Designing a minibinder against TsaE

The surface we were looking at belonged to TsaE, a bacterial tRNA threonylcarbamoyladenosine biosynthesis protein. It offered a cluster of acidic side chains, a pair of helical isoleucines, and a loop running into a largely hydrophobic patch of strands.

The target sequence: MEYFSNSPEDTKGFAFSFSKKINCGQIIALIGDLGSGKTTFSKGFAKGLGIENTVSSPTFKLVSEYHNEFSLFHIDCYRLEDVNEFLIIGGQELLSNREAVILIEWPERIKPLWEKDWIYVYFEHDDKNSNKRKIIIKDSVK

The starting binder: SVLQQAKALHRVVKRATAFDDEFVVRLGSRAYRRLVQEARDNKNPEVAQLLREIDGFLDDYARRHQ

Computed backbone of the complex, before any changes:
């Protein structure tokens, strides 16, 4: 699925609606460069799940947990040096939690742990038009 | 290896305690206790030093949040 966003508000609205289709046990991996709209998407996504605290940017935390009817784990891998840092603290067990929704930024830092049943959200921006974003959702891609 | 595990845990706990990453501090504390048991017969002084530093990060964090 492809979505074309014209503003941060548009991106948040799309993410809000998208979150309503998400069930416990699903992992959403956000892929894109700095400034590509990942944090804006994350804010709308969390709000759509009923989480009143907005996801802040920049984040220095690896794992943030938010509670409502669902637990949401926001995992920001930006500062990981290698996958072993994630594994040593039981990160693979965290990813196996089927009673939570998991949102991952910078999933490339834990690429050996990627699975086919994750939902991959790609963010592309036009170098000449900073207001536009293309959001591509792949839910069965290898 | 115990040494590689101690190095990885040291990096994670240092960052988590510095940035008040409470969830990761809890996970890191459990991982630390497991690693201490696995390393109890390990004679490598680098492992011992890394474990002492991890303990220090966790102890300082606990004091700041009490």
């Amino acid at each position: 699925m492809e979505y074309f966003s014209n503003s941060p508000e548009d991106t948040k609205g799309f993410a809000f609606s998208f979150s309503k289709k998400i069930n416990c046990g699903q992992i959403i991996a956000l892929i894109g460069d700095l400034g590509s709209g990942k944090t804006t998407f994350s804010k709308g996504f969390a709000k759509g799940l009923g989480i009143e605290n907005t996801v802040s940017s920049p984040t220095f935390k690896l794992v943030s947990e938010y509670h409502n009817e669902f637990s949401l784990f926001h995992i920001d891998c930006y500062r990981l040096e290698d996958v072993n840092e994630f594994l040593i603290i039981g990160g693979q067990e965290l990813l196996s939690n089927r009673e939570a929704v998991i949102l991952i930024e910078w999933p490339e830092r834990i690429k050996p742990l990627w699975e086919k049943d994750w939902i991959y959200v790609y963010f592309e921006h036009d170098d000449k038009n900073s207001n536009k974003r293309k959001i591509i959702i792949k839910d069965s891609v290898k | 290896s115990v040494l590689q595990q101690a190095k990885a845990l040291h990096r994670v706990v240092k960052r988590a305690t510095a940035f008040d990453d409470e969830f990761v501090v809890r996970l890191g504390s459990r991982a630390y206790r497991r690693l201490v048991q696995e390393a109890r017969d390990n004679k490598n002084p680098e492992v011992a030093q890394l474990l002492r530093e991890i303990d220090g990060f966790l102890d300082d964090y606990a004091r700041r949040h009490q």

The binder's first helix met the acidic cluster and target Ile88 and Ile89, its connecting loop lay against target Lys61 and Leu62, and its second helix covered the strands. Each variant carried replacements in the binder and was compared with the incumbent, the best design up to that point. All structures and outcomes were computed from models of the interface, not measured.

1. We began with A8V, D21N, F23M and L27A, which together ranked far worse. Originally, Asp21 in the binder's loop hydrogen-bonded to the backbone of target Leu62, while Phe23 rested on target Val63, Glu65, Phe73 and Leu94. The variant could not be placed reliably, so no single replacement could be blamed.

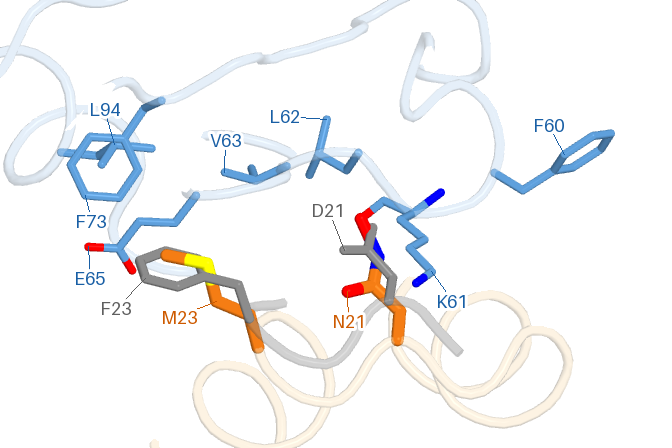
F23M and D21N near target Lys61, Leu62, Val63 and Phe73, with old side chains gray, new ones orange and target residues blue. Here and below, any dashes link polar atoms that lie close in one sampled model; the description keeps to bonds found in a majority of the models.

2. L9Q with R34F was predicted to destabilize the complex greatly. Leu9 in the first helix had leaned on target Ile88, which Arg34 only grazed. Polar glutamine plausibly suited that hydrophobic partner poorly, though no dependable pose emerged to show it.

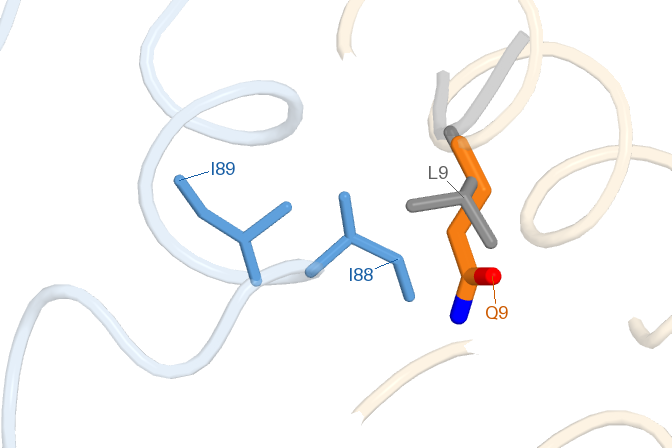
L9Q beside target Ile88 and Ile89.

3. Next came A8R, L9F, V12I and F19L, and the ranking was far worse. The original first-helix residues had touched target Asn84, Glu85, Ile88, Ile89 and Phe60. Three replacements added bulk and may have crowded this face, but the new binding geometry was uncertain.

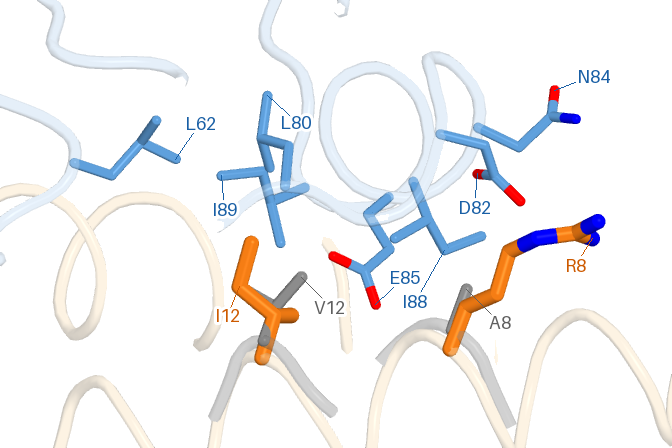
A8R and V12I near target Asn84, Glu85, Ile88 and Ile89.

4. D21V and V24A were predicted to impair binding severely. Valine lacked the hydrogen-bonding side chain of Asp21, and alanine shortened the group that had met target Leu62 and Val63. Either loss could have mattered, and the model settled on no clear placement.

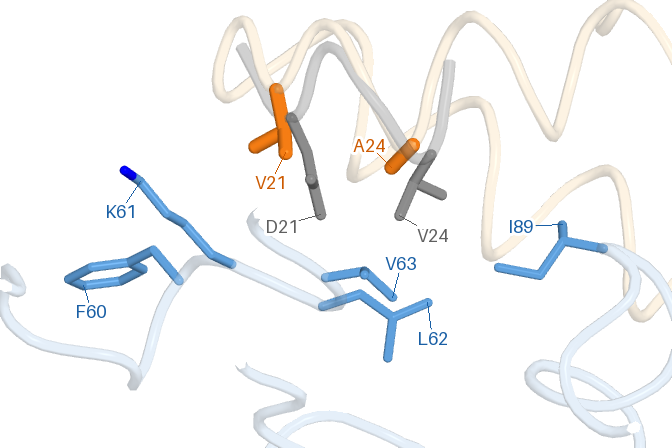
D21V and V24A beside target Lys61, Leu62 and Val63.

5. The pairing of L9R and D20P ranked far worse. Arginine brought a charge where leucine had met target Ile88, while proline may have distorted the binder's loop near target Lys61. Without a trustworthy pose, both explanations remained guesses.

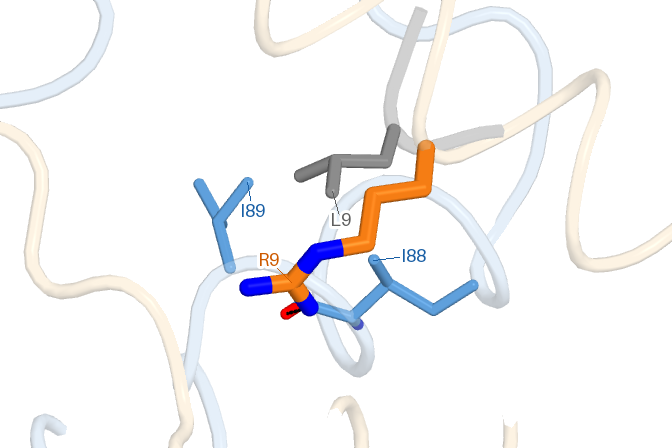
L9R near target Ile88 and Ile89.

6. With A8T and L27R, the design ranked better. Thr8 kept alanine's contacts with target Asn84 and Glu85 and also reached Ile88. In the second helix, Arg27 still lay against target Ile89 and added hydrogen bonds to the backbone of Ile89 and Gly90, a job suited to its long stem and polar tip. These gains apparently outweighed contacts lost at binder Gln5 and Val12, and both replacements were carried forward.

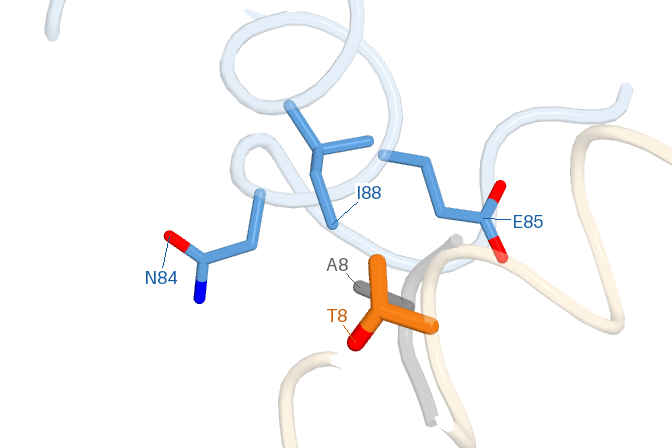
A8T beside target Asn84, Glu85 and Ile88.

7. T8N, L9M, R11Q and D21W brought a large predicted destabilization. Arg11 in the first helix had formed salt bridges with target Glu81, Asp82 and Glu85, which neutral glutamine could not reproduce. Tryptophan also put a bulky ring in place of the loop's hydrogen-bonding aspartate. The variant's own contacts could not be assigned.

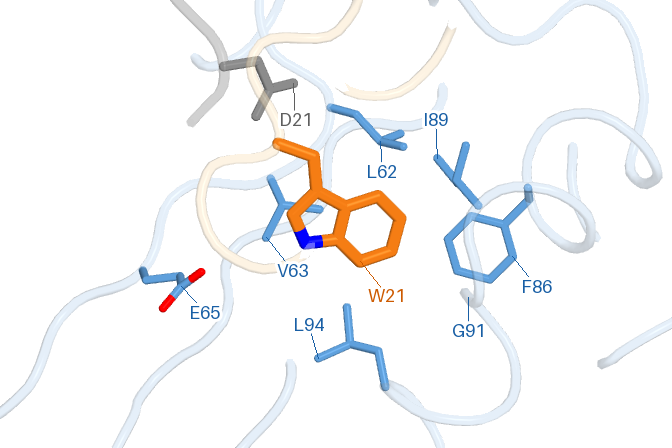
D21W near target Leu62, Val63 and Ile89.

8. L9Y plus F23N ranked far worse than the incumbent. Tyr9 still met target Ile88, but Asn23 reached only target Val63, giving up Phe73 and Leu94. Removing the aromatic ring from that hydrophobic patch seemed the likelier cause.

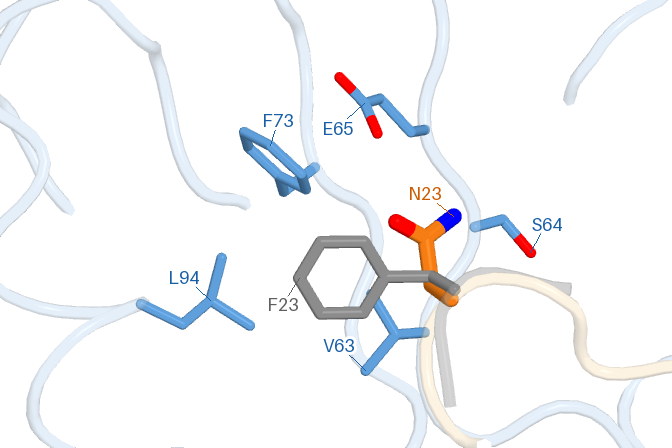
F23N facing target Val63, Phe73 and Leu94.

9. In the second helix, R26K and R27D were predicted to impair binding greatly. Lys26, although still positive, lost arginine's salt bridge to target Glu65. Asp27 stayed against target Ile89 but dropped the backbone hydrogen bonds, presumably because a carboxylate could not donate them.

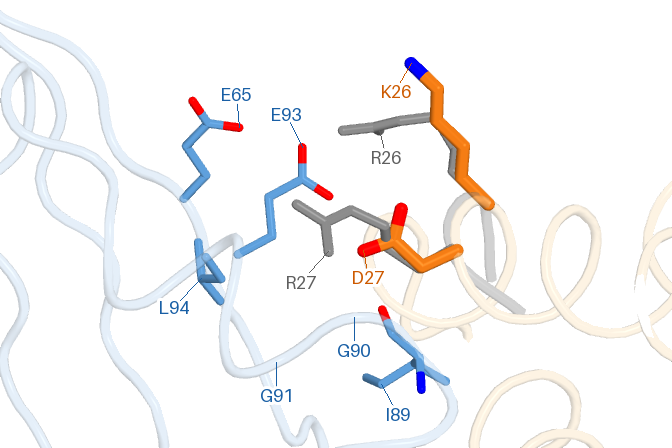
R27D and R26K near target Glu65, Ile89, Gly90 and Glu93.

10. Q4E and F19N left the ranking about the same. Position 4 had no lasting contact either way. Asn19, like phenylalanine, lay against target Phe60, and it added a hydrogen bond to that residue's backbone, while binder Arg15 gained a salt bridge to target Glu81. The ring at 19 therefore looked dispensable, but the incumbent stayed.

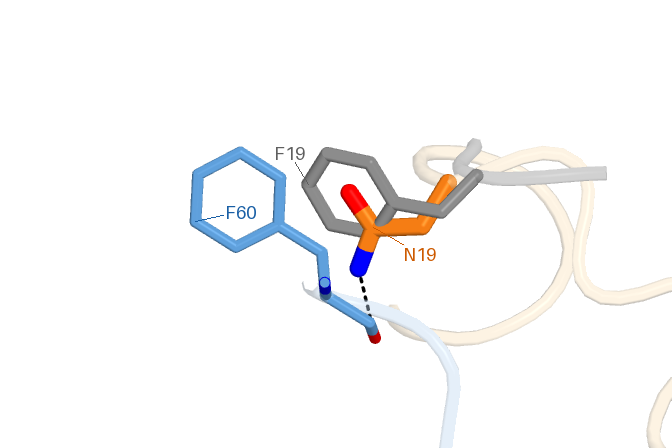
F19N beside target Phe60.

11. The variant carrying R11E, V12L, F19Y and D20A ranked far worse. Glu11 exchanged arginine's salt bridges for a like charge close to target Glu81. Leu12 reached target Ile89 and Tyr19 hydrogen-bonded to target Arg79, but the charge reversal probably overwhelmed those additions.

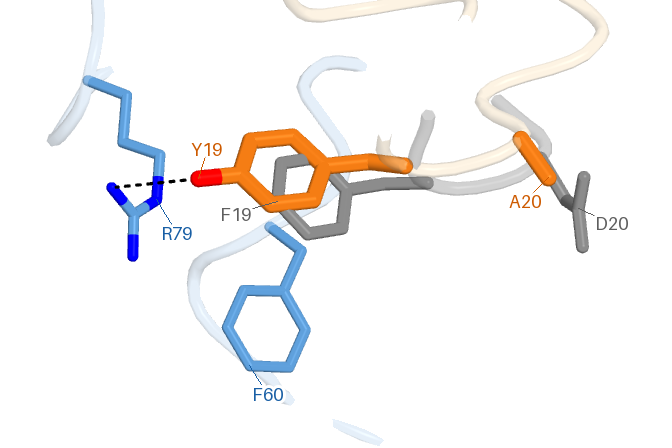
F19Y and D20A with target Phe60 and Arg79.

12. V12K, D21G, F23G and R26K were predicted to destabilize the complex severely. The glycines removed side chains that had engaged the target's loop and strands, and probably loosened the binder's own backbone. No credible pose was available to separate these effects from those of the lysines.

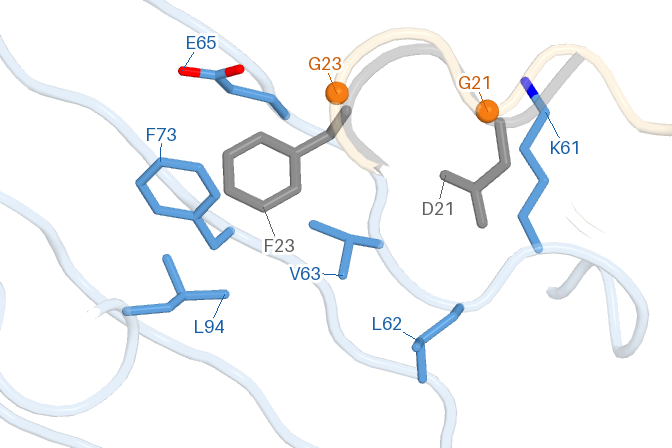
F23G and D21G, laid onto the earlier design's pose, near target Leu62, Val63 and Phe73.

13. Then came the reversion T8A, together with F57L, and it ranked worse. Ala8 lost threonine's contact with target Ile88, although binder Gln5 and Ala31 now touched that residue. Position 57, in the third helix, made no steady contact before or after. This suggested that Thr8 helped, though an effect of Leu57 on the fold remained possible.

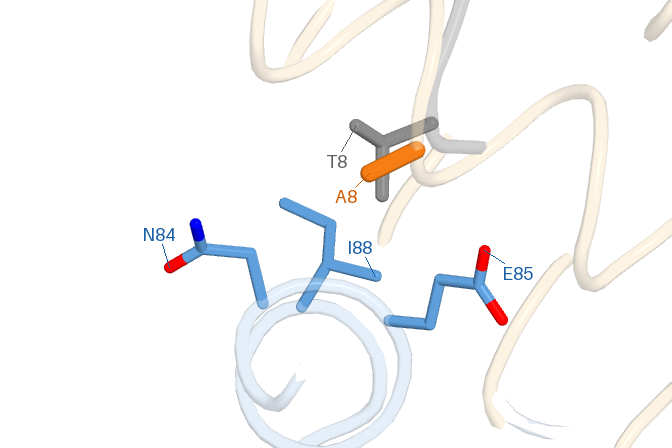
T8A beside target Asn84, Glu85 and Ile88.

14. L9I and F19I were predicted to impair binding. The isoleucines kept their respective target partners, Ile88 and Phe60. Elsewhere, binder Phe23 traded target Phe73 for Glu65, and binder Val24 lost target Val63, so the beta-branched side chains may have altered how the helices sat.

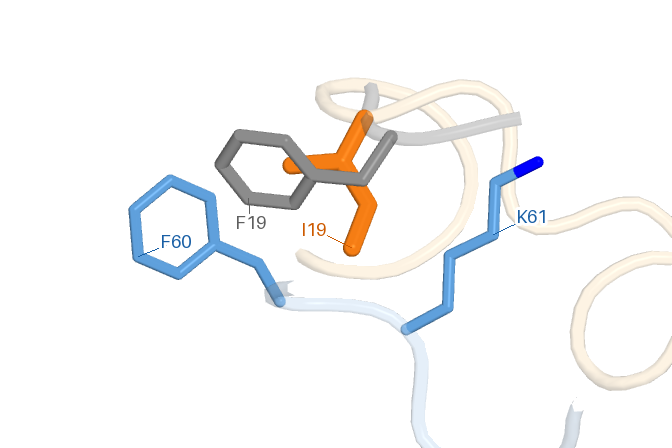
F19I near target Phe60 and Lys61.

15. Q5E, F19N, A31T and H65N were together predicted to stabilize the complex. Where Ala31 in the second helix had only brushed target Ile88, threonine hydrogen-bonded to its backbone. Asn19 remained on target Phe60, and binder positions 5 and 65 made little or no contact. Binder Arg15 and Arg30 gained salt bridges to target Glu81 and Glu93, respectively, although Arg15 left target Arg79. Thr31 was a plausible contributor, but its effect was not isolated. All four replacements entered the incumbent.

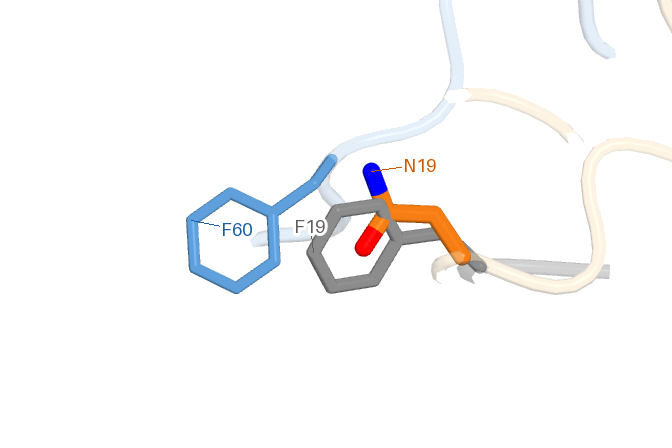
F19N next to target Phe60.

16. With E5F and V12N, the ranking was far worse. Phe5 settled against target Ile88, and Asn12 added a hydrogen bond to the backbone of target Glu85. However, the recently gained salt bridges disappeared, as did the contact between binder Val24 and target Ile89. A polar group may have fitted poorly in the space valine had filled.

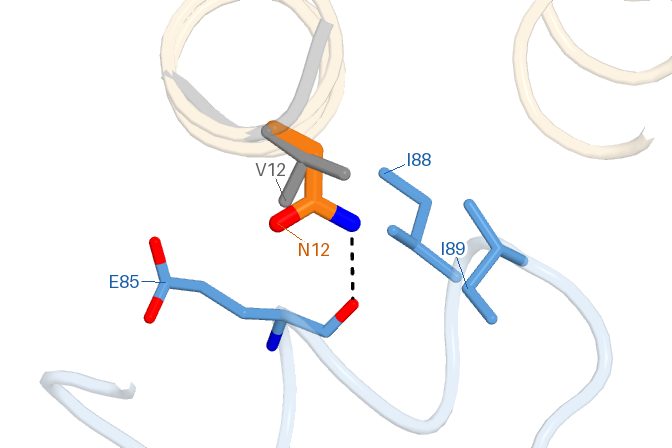
V12N near target Glu85, Ile88 and Ile89.

17. F23Y with D59S ranked better and became the incumbent. Tyr23 kept an aromatic ring on target Val63, Phe73 and Leu94 but no longer touched Glu65. Binder position 59, in the third helix, had no steady contact, and binder Arg30 lost its salt bridge to target Glu93. The contacts did not explain this gain.

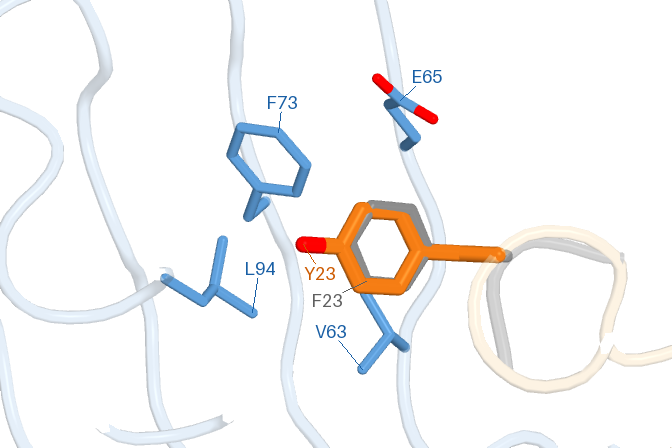
F23Y facing target Val63, Glu65, Phe73 and Leu94.

18. R15Y and D21I were predicted to impair binding sharply. Tyr15 gave up arginine's salt bridge to target Glu85 and merely skimmed target Phe60 and Arg79. Ile21 still touched target Lys61 but lost the hydrogen bond to the backbone of Leu62. Both sites appeared to favor their original charged residues.

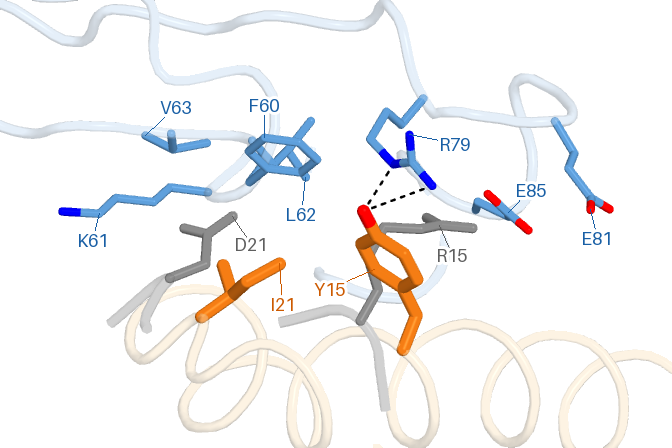
D21I and R15Y near target Lys61, Leu62, Arg79 and Glu85.

19. D20I combined with R30Y ranked far worse. Asp20 had hardly reached target Lys61, whereas Ile20 lay against target Ile89 in a shifted pose. Position 30 stayed marginal to target Glu93. Binder Thr8 lost target Asn84 and Glu85, and binder Arg11 lost its bridge to target Glu81. The new hydrophobic loop residue may have drawn the binder out of register.

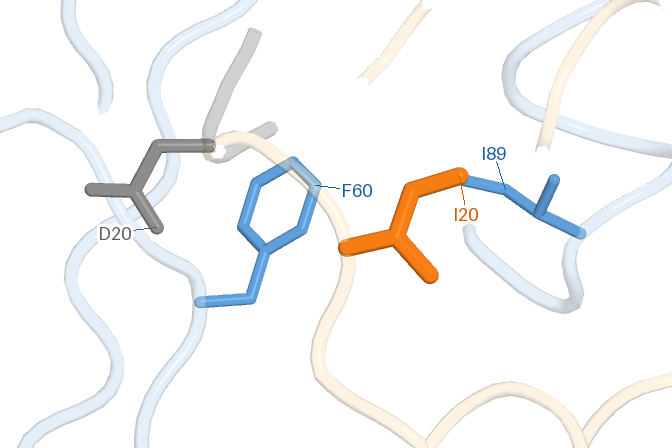
D20I with target Phe60 and Ile89, the old binder laid onto the new pose.

The best design overall was variant 17, which ranked far better than the start and had a confidently predicted interface. It carried Q5E, A8T, F19N, F23Y, L27R, A31T, D59S and H65N.

Its sequence: SVLQEAKTLHRVVKRATANDDEYVVRRGSRTYRRLVQEARDNKNPEVAQLLREIDGFLSDYARRNQ

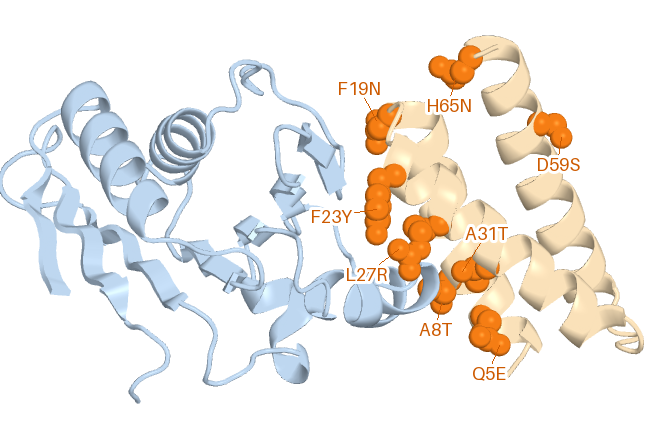
The whole final complex, with the target pale blue, the binder pale orange and side chains that differ from the start as orange spheres.

So what did this target want from a binder? Replacements always came in groups, so the preferences at single positions were inferences. Along the first helix, the predictions favored Arg11 and Arg15 facing the target's acidic cluster of Glu81, Asp82 and Glu85. Beside them, they favored compact Thr8 and Val12 and hydrophobic Leu9 against the target helix bearing Glu85 and Ile88. Asparagine was enough at binder position 19.

In the binder's loop, the predictions favored Asp21, hydrogen-bonded to the target backbone at Leu62. In the second helix, they favored an aromatic ring at 23 on target Val63, Phe73 and Leu94, with the binder's hydrophobic Val24 alongside. Polar contacts surrounded that core: Arg26 paired with target Glu65, Arg27 lay across target Ile89 and ultimately paired with Glu93, and Thr31 hydrogen-bonded to the backbone of target Ile88.

The changes to avoid, by these predictions, were removing or reversing the positive charge at binder positions 11, 15 and 27, taking the ring from 23, and disturbing Leu9, Val12 or the loop aspartates at 20 and 21. Extra contacts alone were not enough, since several variants gained some while giving up established salt bridges or hydrogen bonds, and ranked far worse.